# Mutating a helical minibinder against a DUF86 protein

The target was a DUF86 domain-containing protein from Campylobacterales, and the sequence used may represent a single domain.

Target sequence: MFRFTKLQDTLGDKIFKLIVANYEQEVSSLPFIDILNKLEKTEYIFSAKEWMNLRKVRNNIAHQYDDEPEEMSQAINEIVSNKDVLLKIYDKVKQKYNEVF

Starting binder, 94 residues: MSKKTKNKNKRKLRKLLAKHKLMIFLLFLVLDIYIYSLENDGDDEEVTEAAESLYDPVERAFDEGAADKADDKFTEEEWEKLLRALMEIKRKAQ

The predicted pose of the binder on its target:
Amino acid sequence: MFRFTKLQDTLGDKIFKLIVANYEQEVSSLPFIDILNKLEKTEYIFSAKEWMNLRKVRNNIAHQYDDEPEEMSQAINEIVSNKDVLLKIYDKVKQKYNEVF
Amino acid sequence: MSKKTKNKNKRKLRKLLAKHKLMIFLLFLVLDIYIYSLENDGDDEEVTEAAESLYDPVERAFDEGAADKADDKFTEEEWEKLLRALMEIKRKAQ
Repeated sequence: MFRFTKLQDTLGDKIFKLIVANYEQEVSSLPFIDILNKLEKTEYIFSAKEWMNLRKVRNNIAHQYDDEPEEMSQAINEIVSNKDVLLKIYDKVKQKYNEVF
Repeated sequence: MSKKTKNKNKRKLRKLLAKHKLMIFLLFLVLDIYIYSLENDGDDEEVTEAAESLYDPVERAFDEGAADKADDKFTEEEWEKLLRALMEIKRKAQ
């Protein structure tokens, strides 16, 4: 079964960095916020803050699954409400990449 | 040189110097299949399992080669096999 956290992690941990490698020489040495700010400035994403909020939600879910299963229903509802935001970001990144490259 | 010609030459240079094009393309293709599976509630287990089995080799190539070396970890034959498998899964899912 696929999970939304897998989509979010692949986009943020892999695709974002690979794209920014076309603009910066040492991507591995950049703080993640600098990667997001570059993507925002070059219009691959709408907002670095928006992505950071999605990442906070994902991090909270990972900890809740490990520690407190009864809070899992609240975490799942938050993922579902952010589903459309994540898919919209993915579509924008793809569209912009295909326009540039 | 006109503004339009400068922009066209700039785009040609970006495409020539583009890094990680194959890896980015493969990651987009894998994610398109993940999204398809999620929208169908995982009812297409064959597509879902195939996408998951193909994701791990792509992730390993990314992790082992660092971002700027990911395309070099696979041979041309391995890239072609992976691409054909992913395109077949996408075709079957439609």

The site was largely helical. Target Leu7, Ile15, Leu18, Ile19, Leu87, Tyr90 and Tyr97 formed a hydrophobic surface, bordered by Lys6, Thr10, Lys14 and Lys94. The binder's first helix covered most of it, while its second lay along the Lys6 and Lys14 edge.

All structures and effects were computed rather than measured, each effect reflecting a model's assessment of the interface. Every mutant was made from, and compared with, the parent sequence, meaning the best design up to that point.

## 1. Lys21Tyr

Lys21Tyr was predicted to be neutral. In the binder's first helix, lysine had only grazed target Tyr97 and Phe101. Tyrosine rested against Tyr97, but this aromatic contact brought no clear advantage, and the mutation was not kept.

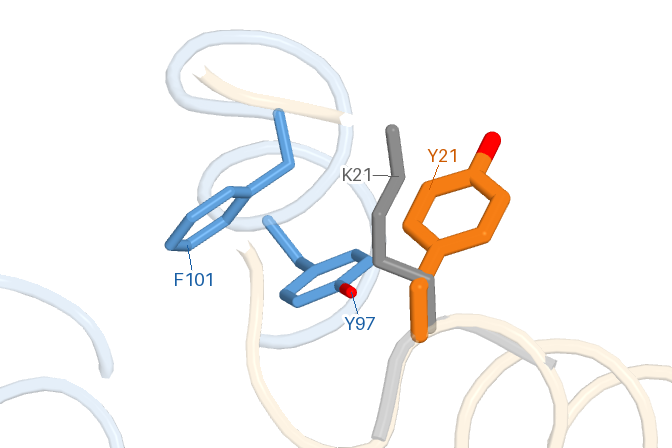
Lys21Tyr near target Tyr97 and Phe101, with the old side chain in gray, the new one in orange and target residues in blue. The close-ups each come from a single predicted structure, whose polar contacts are dashed; the text follows the consensus of the predictions, so the two can differ.

## 2. Glu59Tyr

Glu59Tyr, in the second helix, was predicted to weaken binding. Glutamate had formed salt bridges with target Lys6 and Lys14, whereas tyrosine only leaned on Lys14. Binder Asp63 picked up a salt bridge to Lys14, apparently without making up for the lost charge. The parent sequence was retained.

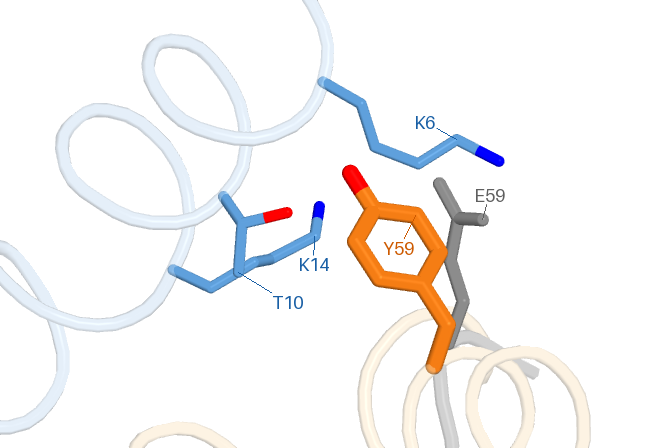
Glu59Tyr with target Lys6, Thr10 and Lys14.

## 3. Arg11Glu and His20Phe

Together, Arg11Glu and His20Phe were expected to hurt. Binder Arg11 had no consistent target contact, and His20 had lain against target Leu18. The mutant could not be placed reliably on the target, so neither mutation could be singled out, and both were dropped.

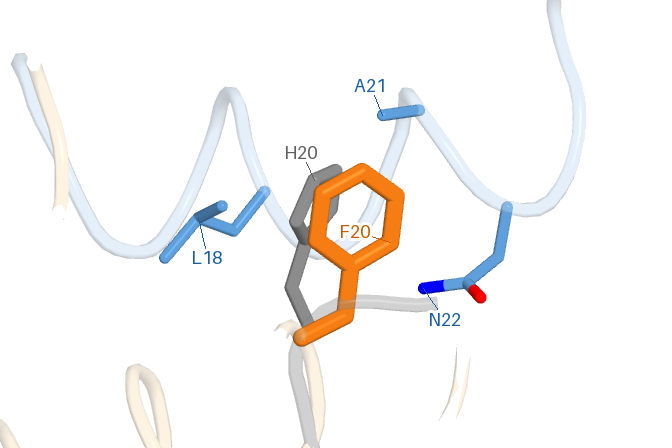
His20Phe with target Leu18, Ala21 and Asn22.

## 4. Ile24Gln and Ala51Ile

Ile24Gln with Ala51Ile was predicted to destabilize the complex severely and was discarded. Binder Ile24 had nestled among target Leu18, Ile19 and Tyr97, while Ala51 made no lasting contact. No dependable binding mode emerged. A polar amide probably suited that hydrophobic patch poorly, although Ala51Ile may have contributed.

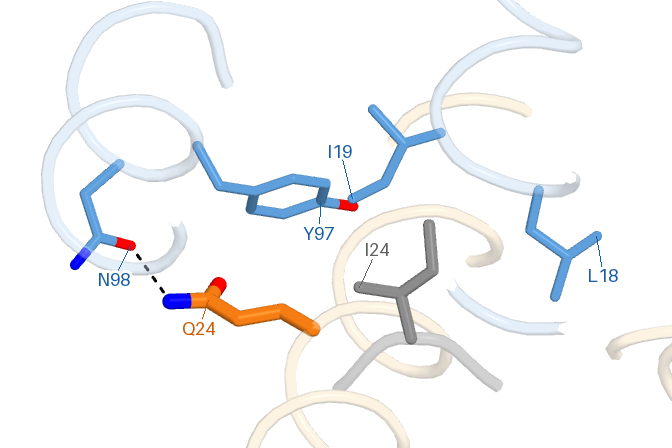
Ile24Gln with target Leu18, Ile19, Tyr97 and Asn98.

## 5. Ile24Lys and Phe28Tyr

The pair Ile24Lys and Phe28Tyr was predicted to be highly deleterious, and the parent sequence stood. Binder Phe28 had sat against target Ile15, Tyr90, Lys94 and Tyr97, next to the patch covered by Ile24. The mutant's placement was uncertain. Burying either a charge or a hydroxyl here could be costly, but the two effects were not separated.

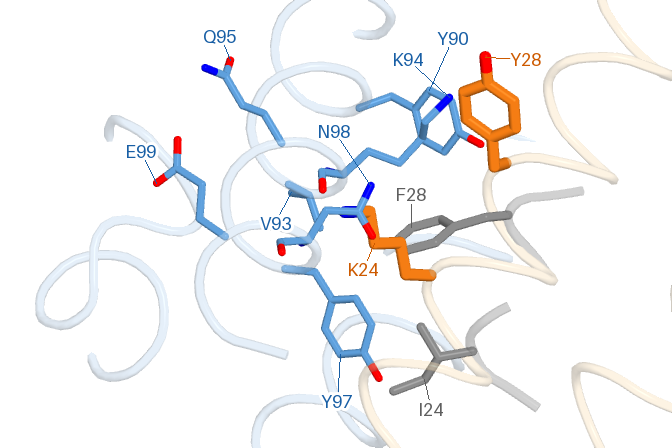
Ile24Lys and Phe28Tyr, laid onto the parent's pose, near target Tyr90, Lys94 and Tyr97.

## 6. Leu27Lys and Leu31Val

Combining Leu27Lys and Leu31Val was expected to hurt greatly, and neither was kept. Binder Leu27 had touched target Ile15, and Leu31 had reached Leu7, Thr10 and Tyr90. The model found no convincing arrangement for the mutant. A charge beside Ile15, the shorter reach of valine, or both may have disrupted the hydrophobic center.

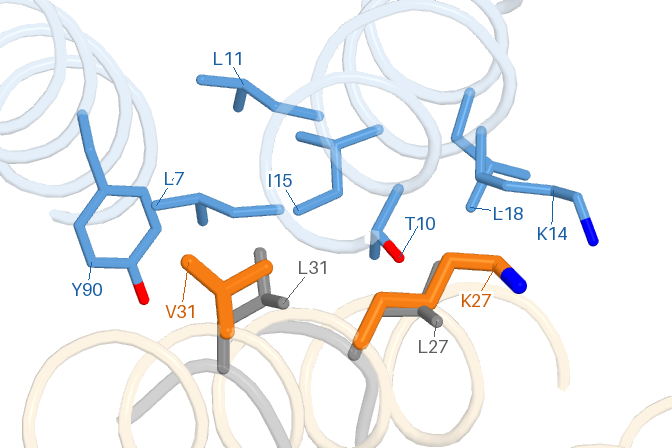
Leu27Lys and Leu31Val with target Leu7, Thr10, Ile15 and Tyr90.

## 7. Leu27Phe

Leu27Phe was predicted to leave binding essentially unchanged. The larger ring kept leucine's contact with target Ile15 and extended to Thr10, Lys14 and Leu18. The position seemed to tolerate hydrophobic bulk without rewarding it, and leucine stayed.

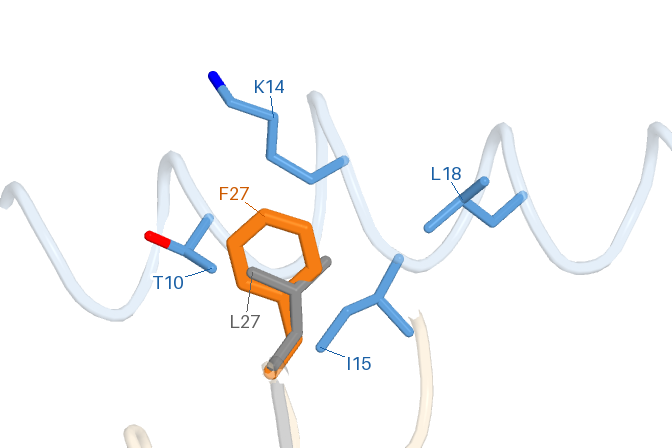
Leu27Phe with target Thr10, Lys14, Ile15 and Leu18.

## 8. Leu13Arg and Tyr34Trp

Leu13Arg with Tyr34Trp was predicted to strengthen binding. Binder Leu13 had made no regular contact, but arginine hydrogen-bonded to the backbone of target Ala21. Farther along the first helix, tyrosine had touched only target Lys6, whereas tryptophan also covered Leu7 and Thr10. Binder Asp41 gained a salt bridge to target Arg3, while binder Tyr55 lost its hold on Thr10. The new hydrogen bond, the broader ring or both could explain the gain. This mutant became the parent sequence.

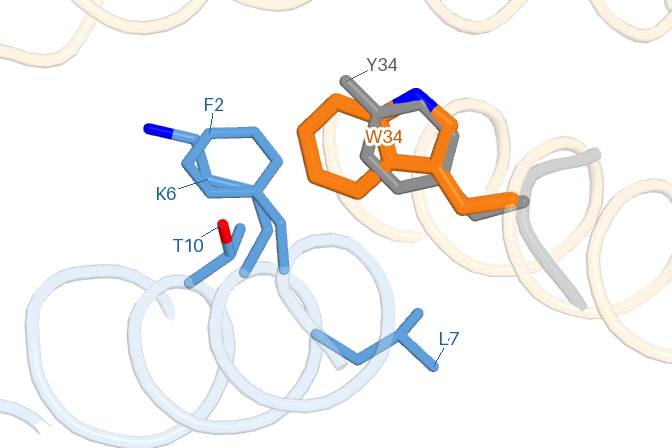
Tyr34Trp with target Phe2, Lys6, Leu7 and Thr10.

## 9. His20Tyr

No appreciable effect was predicted for His20Tyr. Like histidine in this parent sequence, tyrosine lay against target Leu18 and Ala21. Binder Lys21 gained a hydrogen bond to the backbone of target Phe101, while binder Asp68 lost contact with target Glu26, Val27 and Ser28. These shifts may have offset each other, and histidine was retained.

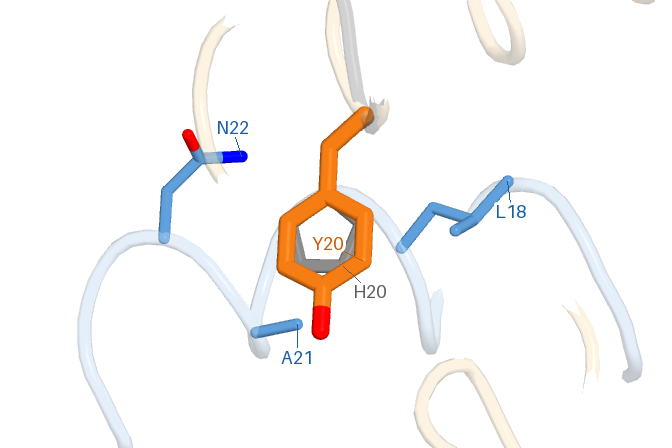
His20Tyr with target Leu18, Ala21 and Asn22.

## 10. Glu59Leu

Glu59Leu was predicted to be deleterious and was set aside. Leucine touched target Lys14 but could not reproduce glutamate's salt bridges to it and Lys6. Binder Leu31 also lost contact with target Leu11 and Ile15. Together with the tyrosine result, this suggested that the lysine-rich edge preferred an acidic partner.

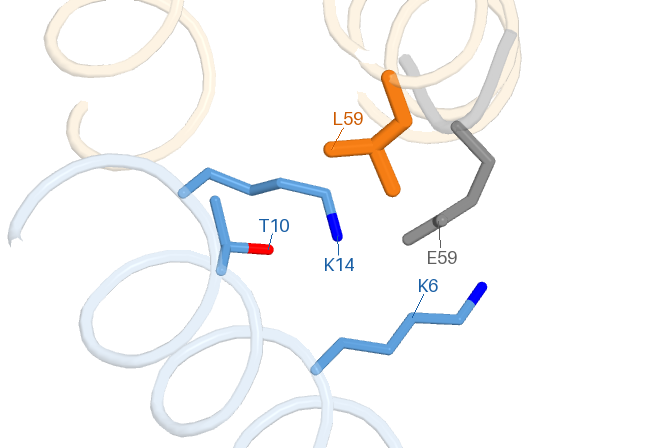
Glu59Leu with target Lys6, Thr10 and Lys14.

## 11. Leu38Glu

Leu38Glu was predicted to stabilize the complex, giving a new parent sequence. In the first helix, leucine had rested on target Arg3, whereas glutamate lay against Phe4. Binder Leu27 and Tyr55 gained contact with target Thr10, while Trp34 lost it. An acid might suit the surroundings of Arg3, but Glu38 formed no salt bridge and that of binder Asp41 disappeared, so the contacts did not clearly explain the gain.

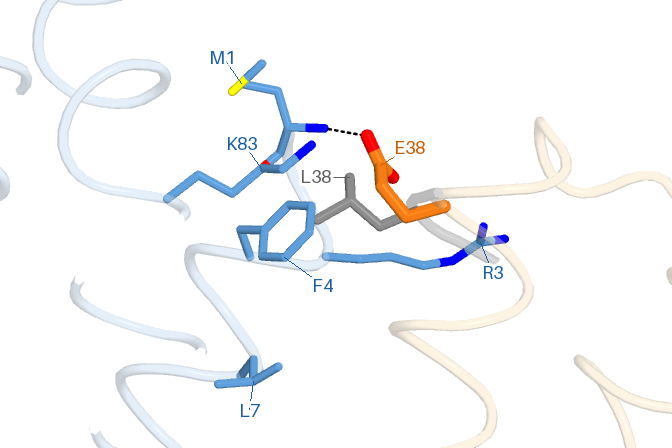
Leu38Glu with target Met1, Arg3, Phe4, Leu7 and Lys83.

## 12. His20Tyr with Glu38 present

In this parent sequence, His20Tyr was predicted to weaken binding sharply and was rejected. Tyrosine added target Ala21 to histidine's contact with Leu18, but binder Arg13 lost its hydrogen bond to the Ala21 backbone. The larger ring may have displaced the arginine, and new salt bridges from binder Glu38 and Glu59 did not compensate. Its earlier neutrality showed that the effect depended on the surrounding sequence.

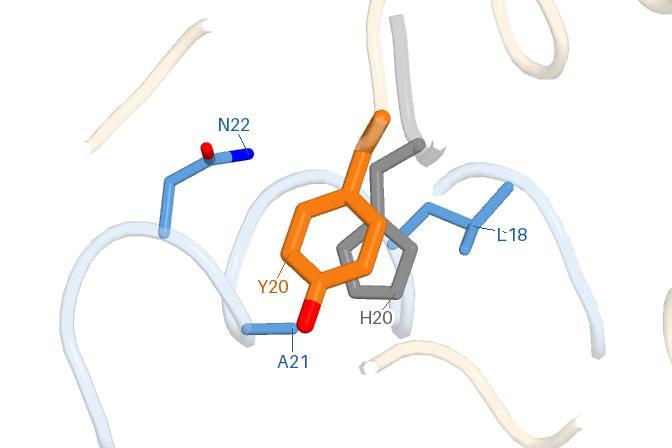
His20Tyr beside target Leu18, Ala21 and Asn22.

## 13. Asn9Ala and Asp71Thr

Asn9Ala with Asp71Thr was expected to hurt substantially, and both were dropped. Neither binder position, in the first helix and a loop respectively, held a target contact before or after. Binder Leu27 and Tyr55 lost contact with target Thr10, hinting at an indirect shift, but the size of the effect remained unexplained.

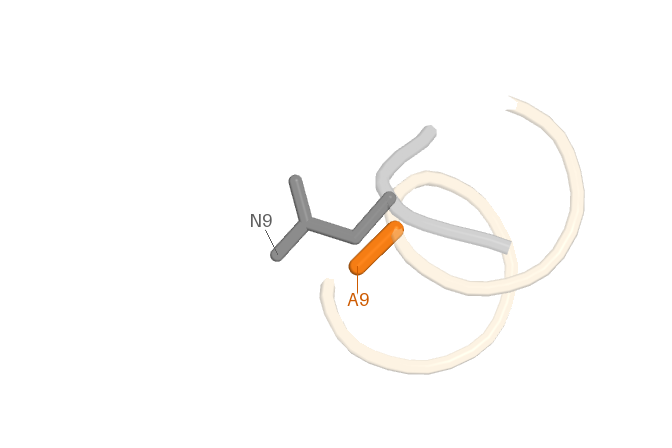
Asn9Ala, with no target residue close enough to be drawn.

## 14. His20Tyr and Ile24Thr

A large destabilization was predicted for His20Tyr with Ile24Thr, so the parent sequence stood. Tyrosine again reached target Leu18 and Ala21, while threonine kept Tyr97 but lost Leu18 and Ile19. Binder Phe62 also lost contact with target Asp13 and Lys17. Since His20Tyr alone had been strongly unfavorable, this mutant did not reveal threonine's share.

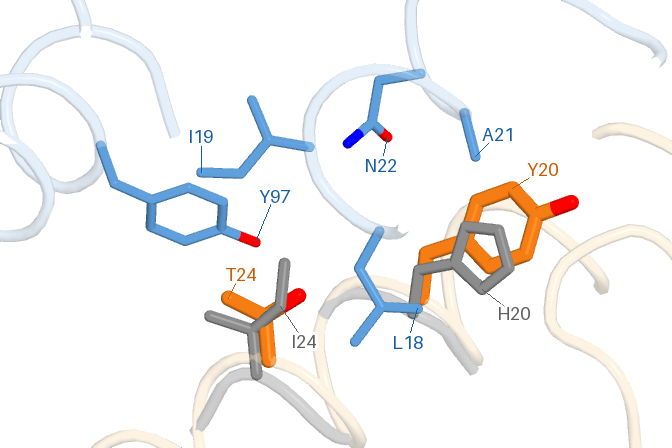
His20Tyr and Ile24Thr with target Leu18, Ile19, Ala21 and Tyr97.

## 15. Ile24Thr

Alone, Ile24Thr was predicted to weaken binding and was not kept. The smaller, polar side chain again held only target Tyr97, giving up Leu18 and Ile19, although binder Phe28 gained contact with target Val93. This supported a need for hydrophobic bulk at position 24, consistent with the glutamine and lysine mutants.

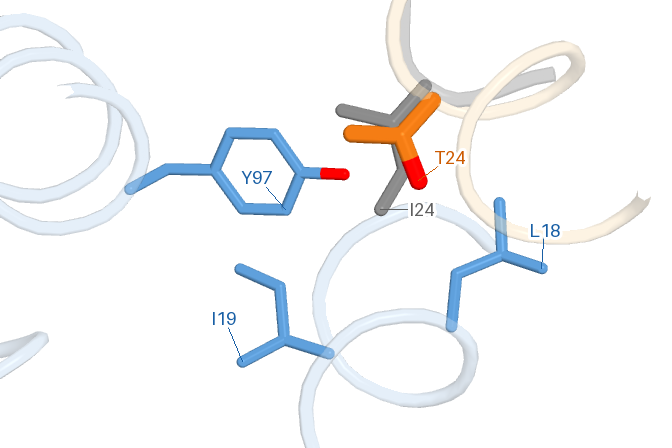
Ile24Thr with target Leu18, Ile19 and Tyr97.

## 16. Leu17Val

Leu17Val was predicted to be strongly deleterious, and leucine was retained. In the first helix, leucine had lain against target Asn22, which valine scarcely reached. Binder Met23 also lost contact with target Leu18. Valine's shorter side chain and lower helix propensity may have loosened this end of the interface.

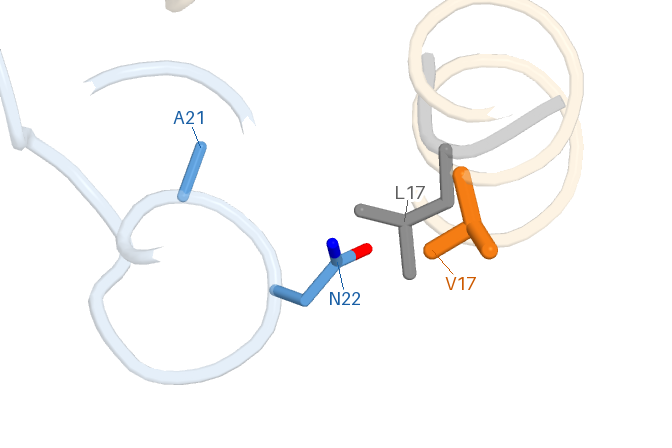
Leu17Val with target Ala21 and Asn22.

## What the predictions favored

The best design was mutant 11, carrying Leu13Arg, Tyr34Trp and Leu38Glu. It had a confidently modelled interface and was predicted to bind far better than the starting design.

Final sequence: MSKKTKNKNKRKRRKLLAKHKLMIFLLFLVLDIWIYSEENDGDDEEVTEAAESLYDPVERAFDEGAADKADDKFTEEEWEKLLRALMEIKRKAQ

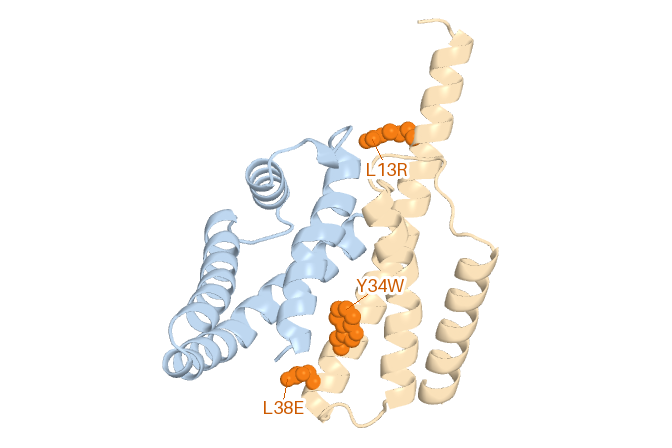
The final complex, with the target in pale blue, the binder in pale orange and side chains that differ from the start as orange spheres.

The predictions favored a hydrophobic face on the binder's first helix. Ile24 covered target Leu18, Ile19 and Tyr97, while Leu27, Phe28, Leu31 and Ile35 continued across Ile15, Tyr90, Leu7 and Leu87. Binder Asp32, never varied, added polar bonds to target Tyr90 and Lys94.

At the rim, they favored leucine at binder position 17, histidine at 20 and glutamate at 38, along with Arg13 and Trp34, which were tested only as a pair. On the second helix, Tyr55 and Phe62 lay against the lysine-rich edge, and Glu52 paired with target Lys6. Glutamate was preferred at 59, although its salt bridges did not persist in the final model.

The changes to avoid were smaller or polar side chains in the hydrophobic center, valine at 17, loss of the acid at 59 and tyrosine at 20 once Glu38 was present. Extra aromatic contact at 21 or 27 brought no predicted benefit, and positions away from the target were not necessarily safe to change.